The target is a DUF4258 domain-containing protein from Pseudonocardia.

Target sequence: MISYDGGVRLTRSARKHGLTADEVRRVLDAPLRSVRQPSAHGEVVLHIGVTDRRDLVEVVVAPGDPPVVLHAMRLRPANYPHLTGVTSHGEPARKG

Starting antibody Fv, with each chain numbered sequentially: VH: EVQLVESGGGLVQPGGSLRLSCAASGYTSSIAIINWVRQAPGKGLEWMGWILTGFSRKIYADSVKGRFTFSLDTSKSTAYLQMNSLRAEDTAVYYCARDDLEKKYNYWGQGTLVTVSS VL: DIQMTQSPSSLSASVGDRVTITCKASQNIDNYLAWYQQKPGKAPKALIYSASTLQSGVPYRFSGSGSGTDFTLTISSLQPEDFATYYCQQYSILPDTFGQGTKVEIK

The predicted pose of the binder on its target:
């Protein structure tokens, strides 16, 4: 699956919804789902995860050197369809 | 409606092992946290940890870490609790509790009794 | 670990009474607090999550309030089916911890 071994850059706007940098990194280290999406920034990756506080969240990463977290927030309803079939795989994609 | 049924409880000697099952019925594929919680006779609730469905993340309480292991069989919609090196103080009713994170709903099974005695 | 202290440990009340149970966390847990009801011989049943949000299907006579360290469960008019033990649980900081319980008995 997608890995960010060299780290990512969090912008101030990416932190405005109350997720900590540690929570963002934990989601990126082991996302529940990772979905490639087109955007104004080229192809981005939407990562869906769960925090230790049981929040269902999304983290969007744009390409770059290092890659850039565009935002991190509670999972928006428009993105709920991406959760379909997660348990039907028997396991998430390896580490991601 | 989702139903959870724990099974596998019984009488076991100190130092023994036992595997509990938590079988779910009536649910569709969704993201959930499966908690394990126990309650000693006449006592309160003790959280033992959780496992995230569709993902390998597991958290254990210190009281059971190293002795208890959580696992899932998604093909059977079943969570397992493997208990090793059992002690008298592990005597309790063992519950599984599911947090459906999309629907914001929490379900408990009826519990299964584990008695650790000579 | 976060210690959760409930008050009172037990109380006696009559049908129709307003009942208030408190739960105090040893550290700030924001609003990551749930309330459960447990009747003898039964599994716990969730009432409230996020300190004040009723779970679907829970009667409106139950309400929760508070944030940070001090939380309250209120039953506005106690019904016969509400005689039970109530537990709070924090899920902000691992490991999750429960309060010791509050037993609500018939007066």
């Amino acid at each position: 699956m997608i890995s960010y071994d060299g780290g990512v850059r969090l912008t101030r706007s990416a932190r405005k919804h109350g997720l900590t940098a540690d929570e963002v990194r934990r989601v990126l280290d082991a996302p529940l789902r990772s979905v490639r999406q087109p955007s104004a920034h080229g192809e981005v990756v939407l990562h869906i995860g769960v925090t230790d506080r049981r929040d269902l969240v999304e983290v969007v990463v744009a390409p770059g050197d290092p890659p850039v977290v565009l935002h991190a927030m509670r999972l928006r309803p428009a993105n709920y369809p991406h959760l379909t079939g997660v348990t039907s795989h028997g396991e998430p994609a390896r580490k991601g | 409606e989702v139903q959870l049924v724990e099974s596998g409880g019984g009488l076991v000697q100190p130092g023994g092992s036992l595997r509990l099952s938590c079988a779910a019925s009536g649910y569709t594929s969704s993201i959930a946290i499966i908690n394990w919680v126990r309650q000693a006779p006449g006592k309160g609730l003790e959280w033992m940890g959780w496992i995230l469905t569709g993902f390998s993340r597991k958290i254990y309480a210190d009281s059971v870490k190293g002795r208890f292991t959580f696992s899932l069989d998604t093909s059977k919609s079943t969570a397992y609790l493997q208990m090793n090196s059992l002690r008298a103080e592990d005597t309790a009713v063992y519950y599984c509790a599911r947090d459906d994170l999309e629907k914001k709903y929490n379900y408990w099974g009826q519990g299964t009794l584990v008695t650790v005695s000579s | 670990d976060i210690q959760m202290t409930q008050s009172p440990s037990s109380l006696s009340a009559s049908v129709g009474d307003r009942v208030t149970i408190t739960c105090k966390a040893s550290q700030n847990i924001d609003n990551y607090l749930a309330w459960y009801q447990q009747k003898p011989g039964k599994a716990p049943k969730a009432l409230i999550y996020s300190a004040s949000t009723l779970q679907s299907g829970v009667p409106y006579r139950f309400s929760g309030s508070g944030s940070g360290t001090d939380f309250t469960l209120t039953i506005s008019s106690l019904q016969p089916e509400d005689f039970a033990t109530y537990y709070c649980q924090q899920y902000s900081i691992l490991p999750d911890t429960f309060g010791q319980g509050t037993k609500v008995e018939i007066k």

Every structure and every verdict on binding here comes from computation, and none from experiment.

The first design swaps heavy-chain N to Y at position 35 and R to I at position 57, plus light-chain S to Y at position 92. The asparagine hydrogen-bonds to target R54, the arginine bonds to the target's V50 backbone and D52, and the serine grazes target R53. Together, the swaps are predicted to diminish binding. Light-chain Y92 gains a backbone hydrogen bond to target R53, but both heavy-chain sites lose their polar contacts, which may outweigh it.

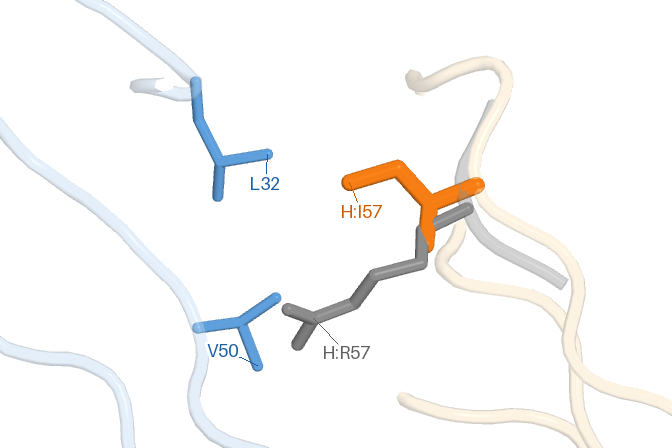
Heavy-chain R to I at position 57 near target L32 and V50, with the old side chain gray, the new one orange and target residues blue. Here and below, any dashes link polar atoms that lie close in one sampled model; only those that persist from model to model count as bonds in the text.

Again from the starting antibody, heavy-chain N to S at position 35 shortens a partner of target R54, and light-chain S to R at position 92 lengthens a neighbor of target R53. Predicted binding diminishes. Heavy-chain S35 keeps the hydrogen bond, but light-chain R92 puts a positive charge beside target R53, so repulsion is a plausible cause.

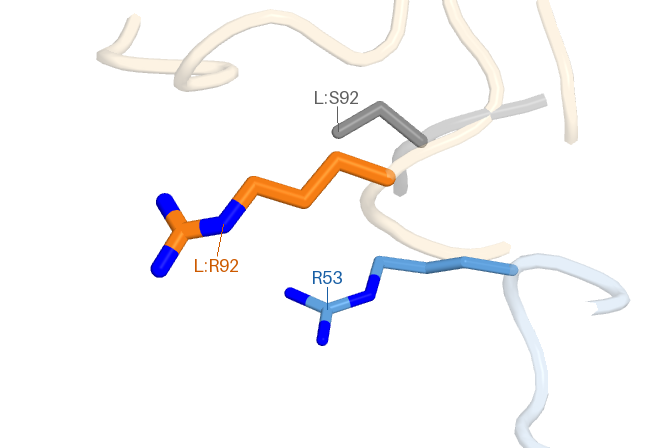
Light-chain S to R at position 92, beside target R53.

Three heavy-chain serines with no lasting target contact change together: S to N at position 29, S to T at position 30 and S to H at position 56. Binding is predicted to stay about level, and the swaps are dropped. The replacements also fail to engage the target, which probably explains the tie.

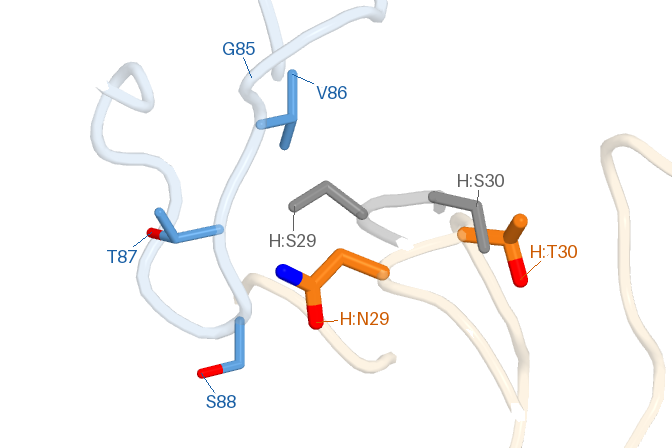
Heavy-chain S to N at position 29 and S to T at position 30, with target G85 through S88.

Next come heavy-chain I to Y at position 31 and R to K at position 57, with light-chain Y to A at position 32. On the target, the isoleucine touches L32 and L83, the arginine holds V50 and D52, and the tyrosine lies against R53 while hydrogen-bonding to D55. This design is predicted to diminish binding. Heavy-chain Y31 bonds to the target's L83 backbone, but heavy-chain K57 only touches target V50. Alanine has neither ring nor hydroxyl, a likely further cost.

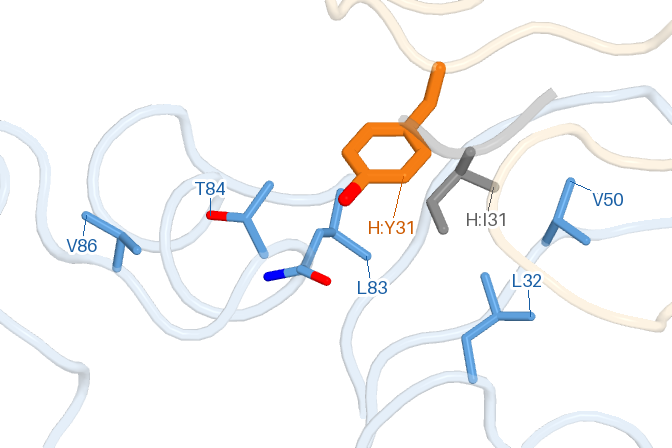
Heavy-chain I to Y at position 31, near target L32, V50 and L83.

In the heavy chain, N to Q at position 35 alters a hydrogen-bond partner of target R54, and L to D at position 101 replaces a leucine resting on target V50 and L56. The predicted effect is diminished binding. The glutamine touches without bonding, and the aspartate finds no stable partner, probably because a charge suits that hydrophobic patch poorly.

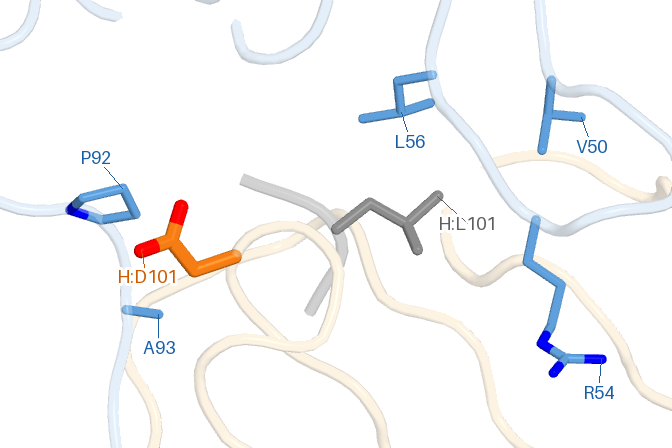
Heavy-chain L to D at position 101, with target V50, R54 and L56.

Heavy-chain N to W at position 35 accompanies light-chain Y to T at position 91 and L to P at position 94. The first two original residues contact target R54, and the third target D52. Predicted binding hardly moves, so the starting antibody stays. Both light-chain replacements keep their partners, while the tryptophan only brushes target R54, suggesting that the asparagine's hydrogen bond is dispensable in this setting.

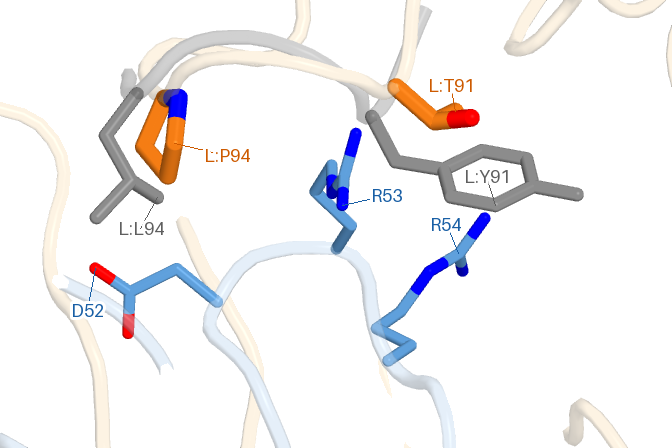
Light-chain Y to T at position 91 and L to P at position 94, with target D52, R53 and R54.

The following design pairs heavy-chain S to E at position 29, a site off the interface, with heavy-chain R to K at position 57, where arginine bonds to the target's V50 backbone and D52. The pair is predicted to boost binding and becomes the best design so far. The lysine keeps the backbone bond and rests against target V50, though the salt bridge goes. As the pose shifts, heavy-chain I31 reaches target L56 and heavy-chain F55 reaches target L83. Better hydrophobic seating may be responsible, but neither swap is tested alone.

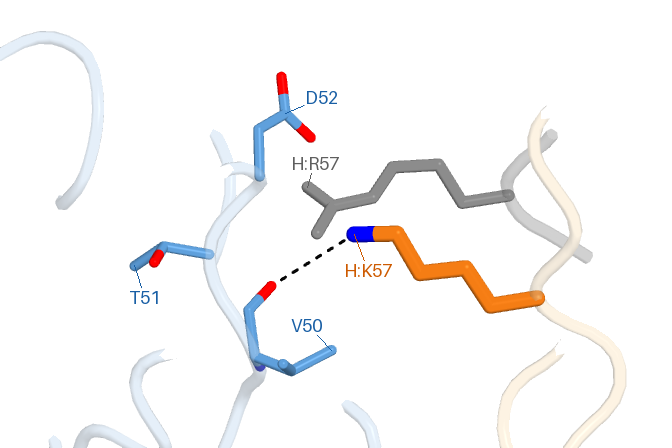
Heavy-chain R to K at position 57, with target V50, T51 and D52.

Onto this new base go heavy-chain F to M at position 55, light-chain Y to Q at position 32 and light-chain S to T at position 92. The phenylalanine covers target L32, R33 and L83, the tyrosine engages target R53 and D55, and the serine skims target R53. The combination is predicted to diminish binding sharply. No reliable bound arrangement emerges, so the loss of two aromatic contact residues is only a suspected cause.

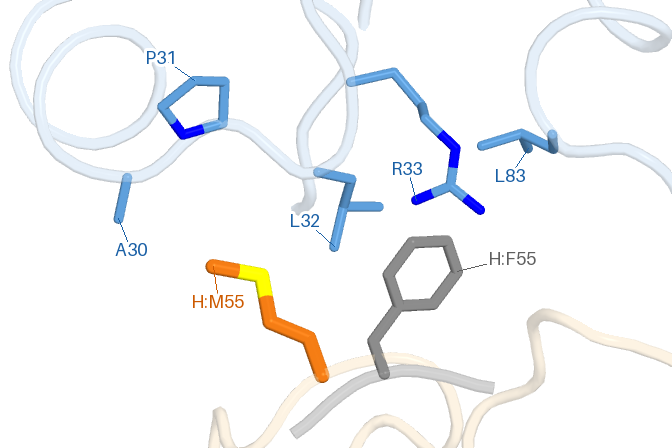
Heavy-chain F to M at position 55, with target L32, R33 and L83.

Heavy-chain G to N at position 54 changes a residue that grazes target G90, while light-chain I to V at position 29 trims one with no regular partner. The design is predicted to leave binding much the same and is not kept. Neither new residue settles against the target, consistent with peripheral sites.

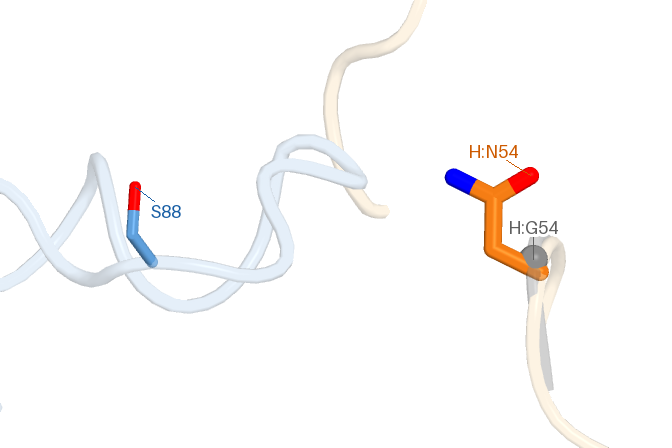
Heavy-chain G to N at position 54, with target S88.

Heavy-chain G to N at position 54 returns, now with heavy-chain I to V at position 33, where isoleucine leans on target R54. Predicted binding is essentially unchanged, and the best design so far stands. Valine preserves the contact and asparagine only skims target V86 and T87, so a smaller branched side chain seems adequate at position 33.

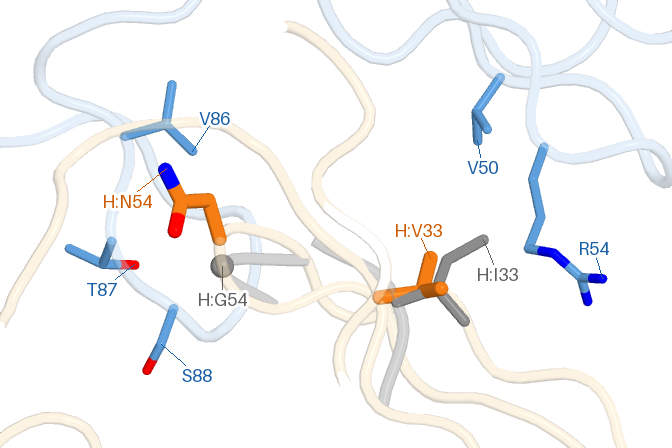
Heavy-chain G to N at position 54 and I to V at position 33, with target R54, V86 and T87.

Another design combines heavy-chain F to I at position 55 and E to D at position 102 with light-chain L to V at position 94. The phenylalanine spans target L32, R33 and L83, the glutamate touches target Y80, and the leucine meets target D52. These swaps are predicted to diminish binding greatly. Valine keeps its partner, but isoleucine reaches only target A30 and L32, and aspartate disengages. Shorter side chains may cover too little of the surface around target Y80 and L83.

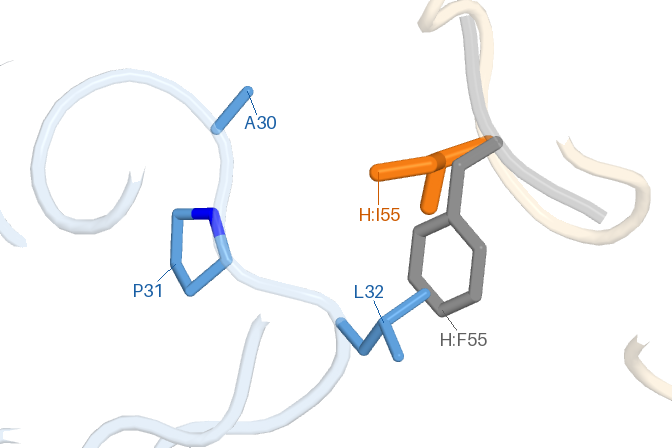
Heavy-chain F to I at position 55, with target A30, P31 and L32.

The heavy chain then takes E to Y at position 29, W to E at position 50 and G to T at position 54. The glutamate has no steady partner, the tryptophan brushes target R54, and the glycine brushes target G90. Predicted binding diminishes steeply. There is no dependable pose to explain why, although the bulky tryptophan may help shape the antibody's binding surface.

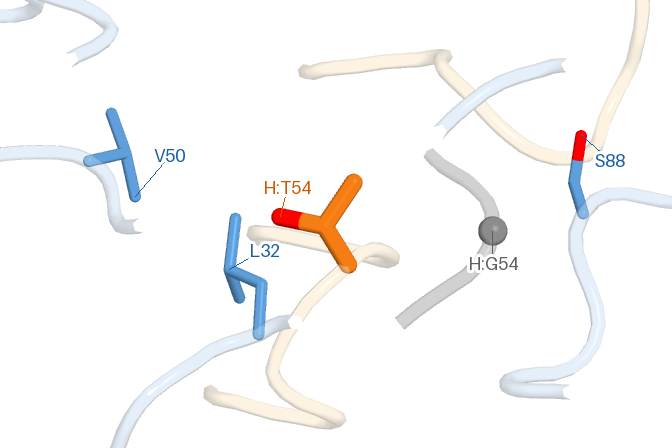
Heavy-chain G to T at position 54, with target L32, V50 and S88.

Heavy-chain F to Q at position 55 replaces the ring over target L32, R33 and L83, alongside light-chain S to M at position 92, at the edge of target R53. The two are predicted to diminish binding. Methionine lies against target R53, while glutamine bonds to the target's A30 backbone and touches only L32 of the former trio. One new hydrogen bond apparently cannot replace broad aromatic contact, though the salt bridge from light-chain D30 to target R53 also disappears.

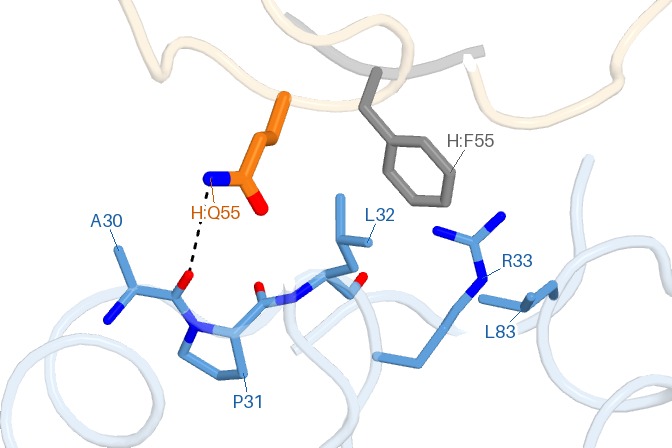
Heavy-chain F to Q at position 55, with target A30, L32, R33 and L83.

Two heavy-chain swaps follow, I to N at position 33 and E to Q at position 102, at sites touching target R54 and Y80 respectively. Binding is predicted to diminish markedly. Asparagine retains its contact, glutamine only grazes target L56, R74 and Y80, and heavy-chain K57 loses its bond to the target's V50 backbone. These modest changes do not fully explain so large a drop.

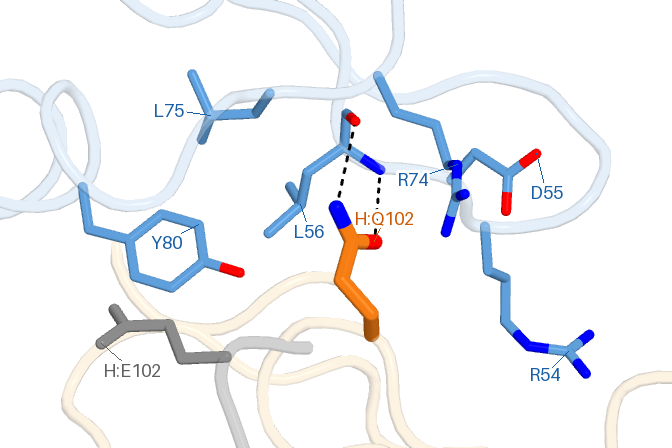
Heavy-chain E to Q at position 102, with target L56, R74 and Y80.

Heavy-chain W to Y at position 50 joins light-chain Y to D at position 91 and S to E at position 92. The outgoing tryptophan skims target R54, the tyrosine rests on it, and the serine borders target R53. This set is predicted to diminish binding severely, and it yields no trustworthy pose. Acids near arginines might seem attractive, but removing or shrinking aromatic rings may disrupt the site that receives target R54.

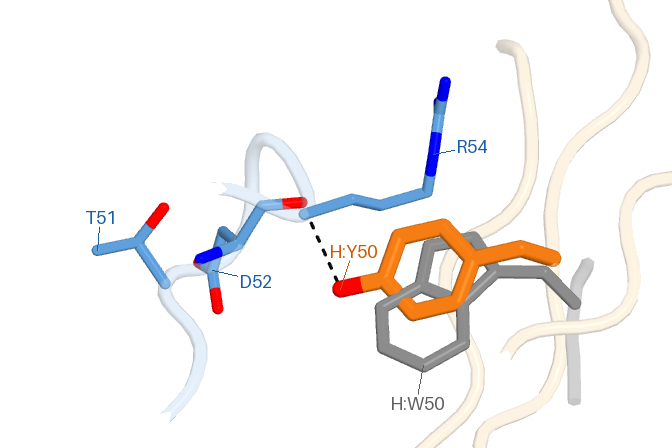
Heavy-chain W to Y at position 50, with target T51, D52 and R54.

The next design carries heavy-chain I to T at position 33 and E to I at position 102, plus light-chain S to N at position 92. The old residues touch target R54, Y80 and, faintly, R53. The trio is predicted to boost binding and is carried forward as the best design so far. Threonine, branched like isoleucine, stays on target R54, where heavy-chain W50 now settles too. Heavy-chain I102 spans target L56 and Y80, and light-chain N92 hydrogen-bonds to target R53, which loses its salt bridge to light-chain D30. Added hydrophobic contact and the new bond may both contribute.

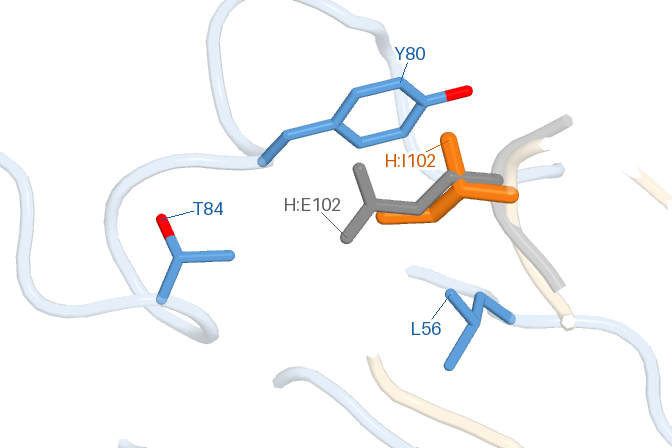
Heavy-chain E to I at position 102, with target L56, Y80 and T84.

From there, heavy-chain W to D at position 50 replaces the ring against target R54, and light-chain N to Y at position 92 replaces the amide bonded to target R53. Predicted binding is greatly diminished, with no credible pose to inspect. As in both earlier designs lacking this tryptophan, lost bulk is a possible cause.

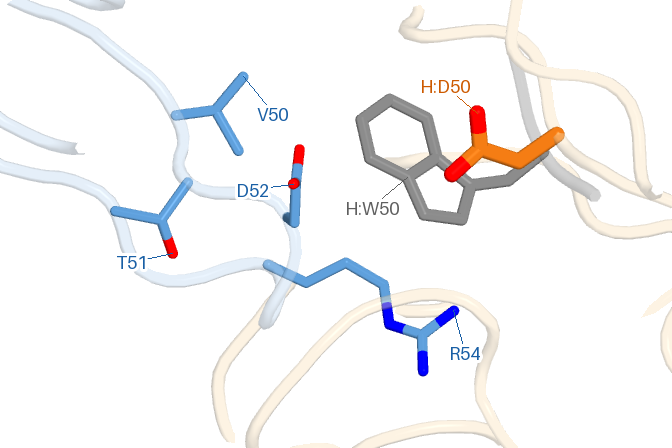
Heavy-chain W to D at position 50, with target V50, D52 and R54.

Heavy-chain I to M at position 31 and K to R at position 104 come with light-chain Y to L at position 32. On the target, the isoleucine touches L56 and L83, the lysine grazes R54 and D55, and the tyrosine lies on R53 while hydrogen-bonding to D55 and R74. The design is predicted to diminish binding strongly. Methionine keeps both contacts, and arginine adds bonds to the target's R54 backbone and D55. Leucine retains only target R53, so losing the tyrosine's hydrogen bonds may outweigh those gains.

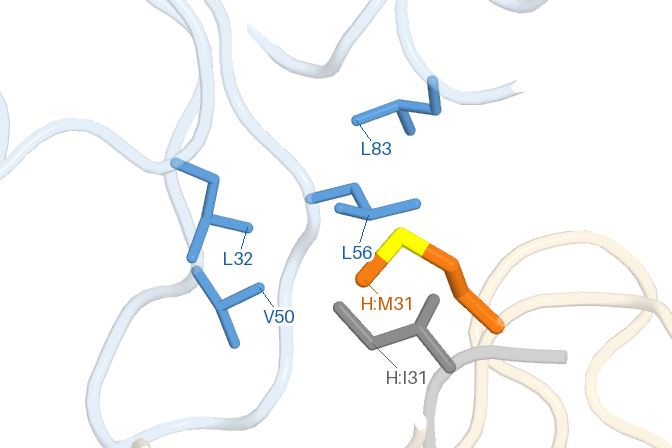
Heavy-chain I to M at position 31, with target L32, V50, L56 and L83.

The best design overall differs from the start by heavy-chain E29, T33, K57 and I102 and light-chain N92. Together they are predicted to boost binding, with moderate confidence in the modelled interface.

Final sequence: VH: EVQLVESGGGLVQPGGSLRLSCAASGYTESIATINWVRQAPGKGLEWMGWILTGFSKKIYADSVKGRFTFSLDTSKSTAYLQMNSLRAEDTAVYYCARDDLIKKYNYWGQGTLVTVSS VL: DIQMTQSPSSLSASVGDRVTITCKASQNIDNYLAWYQQKPGKAPKALIYSASTLQSGVPYRFSGSGSGTDFTLTISSLQPEDFATYYCQQYNILPDTFGQGTKVEIK

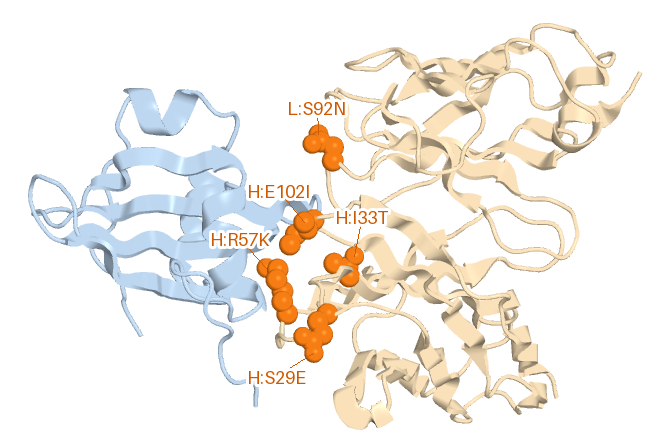
The whole final complex, with the target pale blue, the binder pale orange and side chains that differ from the start as orange spheres.

The predictions favor a binder that covers the target's hydrophobic L32, V50, L56, Y80 and L83. That means an aromatic ring at heavy-chain 55, aliphatic side chains at heavy-chain 31, 52, 101 and 102, and lysine at heavy-chain 57. For the charged stretch from target D52 to D55, they favor enclosing target R54 with light-chain D96 for a salt bridge, heavy-chain N35 for a hydrogen bond, heavy-chain W50 for bulk and a small branched residue at heavy-chain 33. Light-chain Y32 supplies a ring and hydroxyl for target R53, D55 and R74, and light-chain N92 offers target R53 a neutral polar partner.

The predictions disfavor replacing heavy-chain W50, heavy-chain F55 or light-chain Y32, and placing a charge at heavy-chain 101 or light-chain 92. Because every design changes several residues, each single-position preference remains an inference.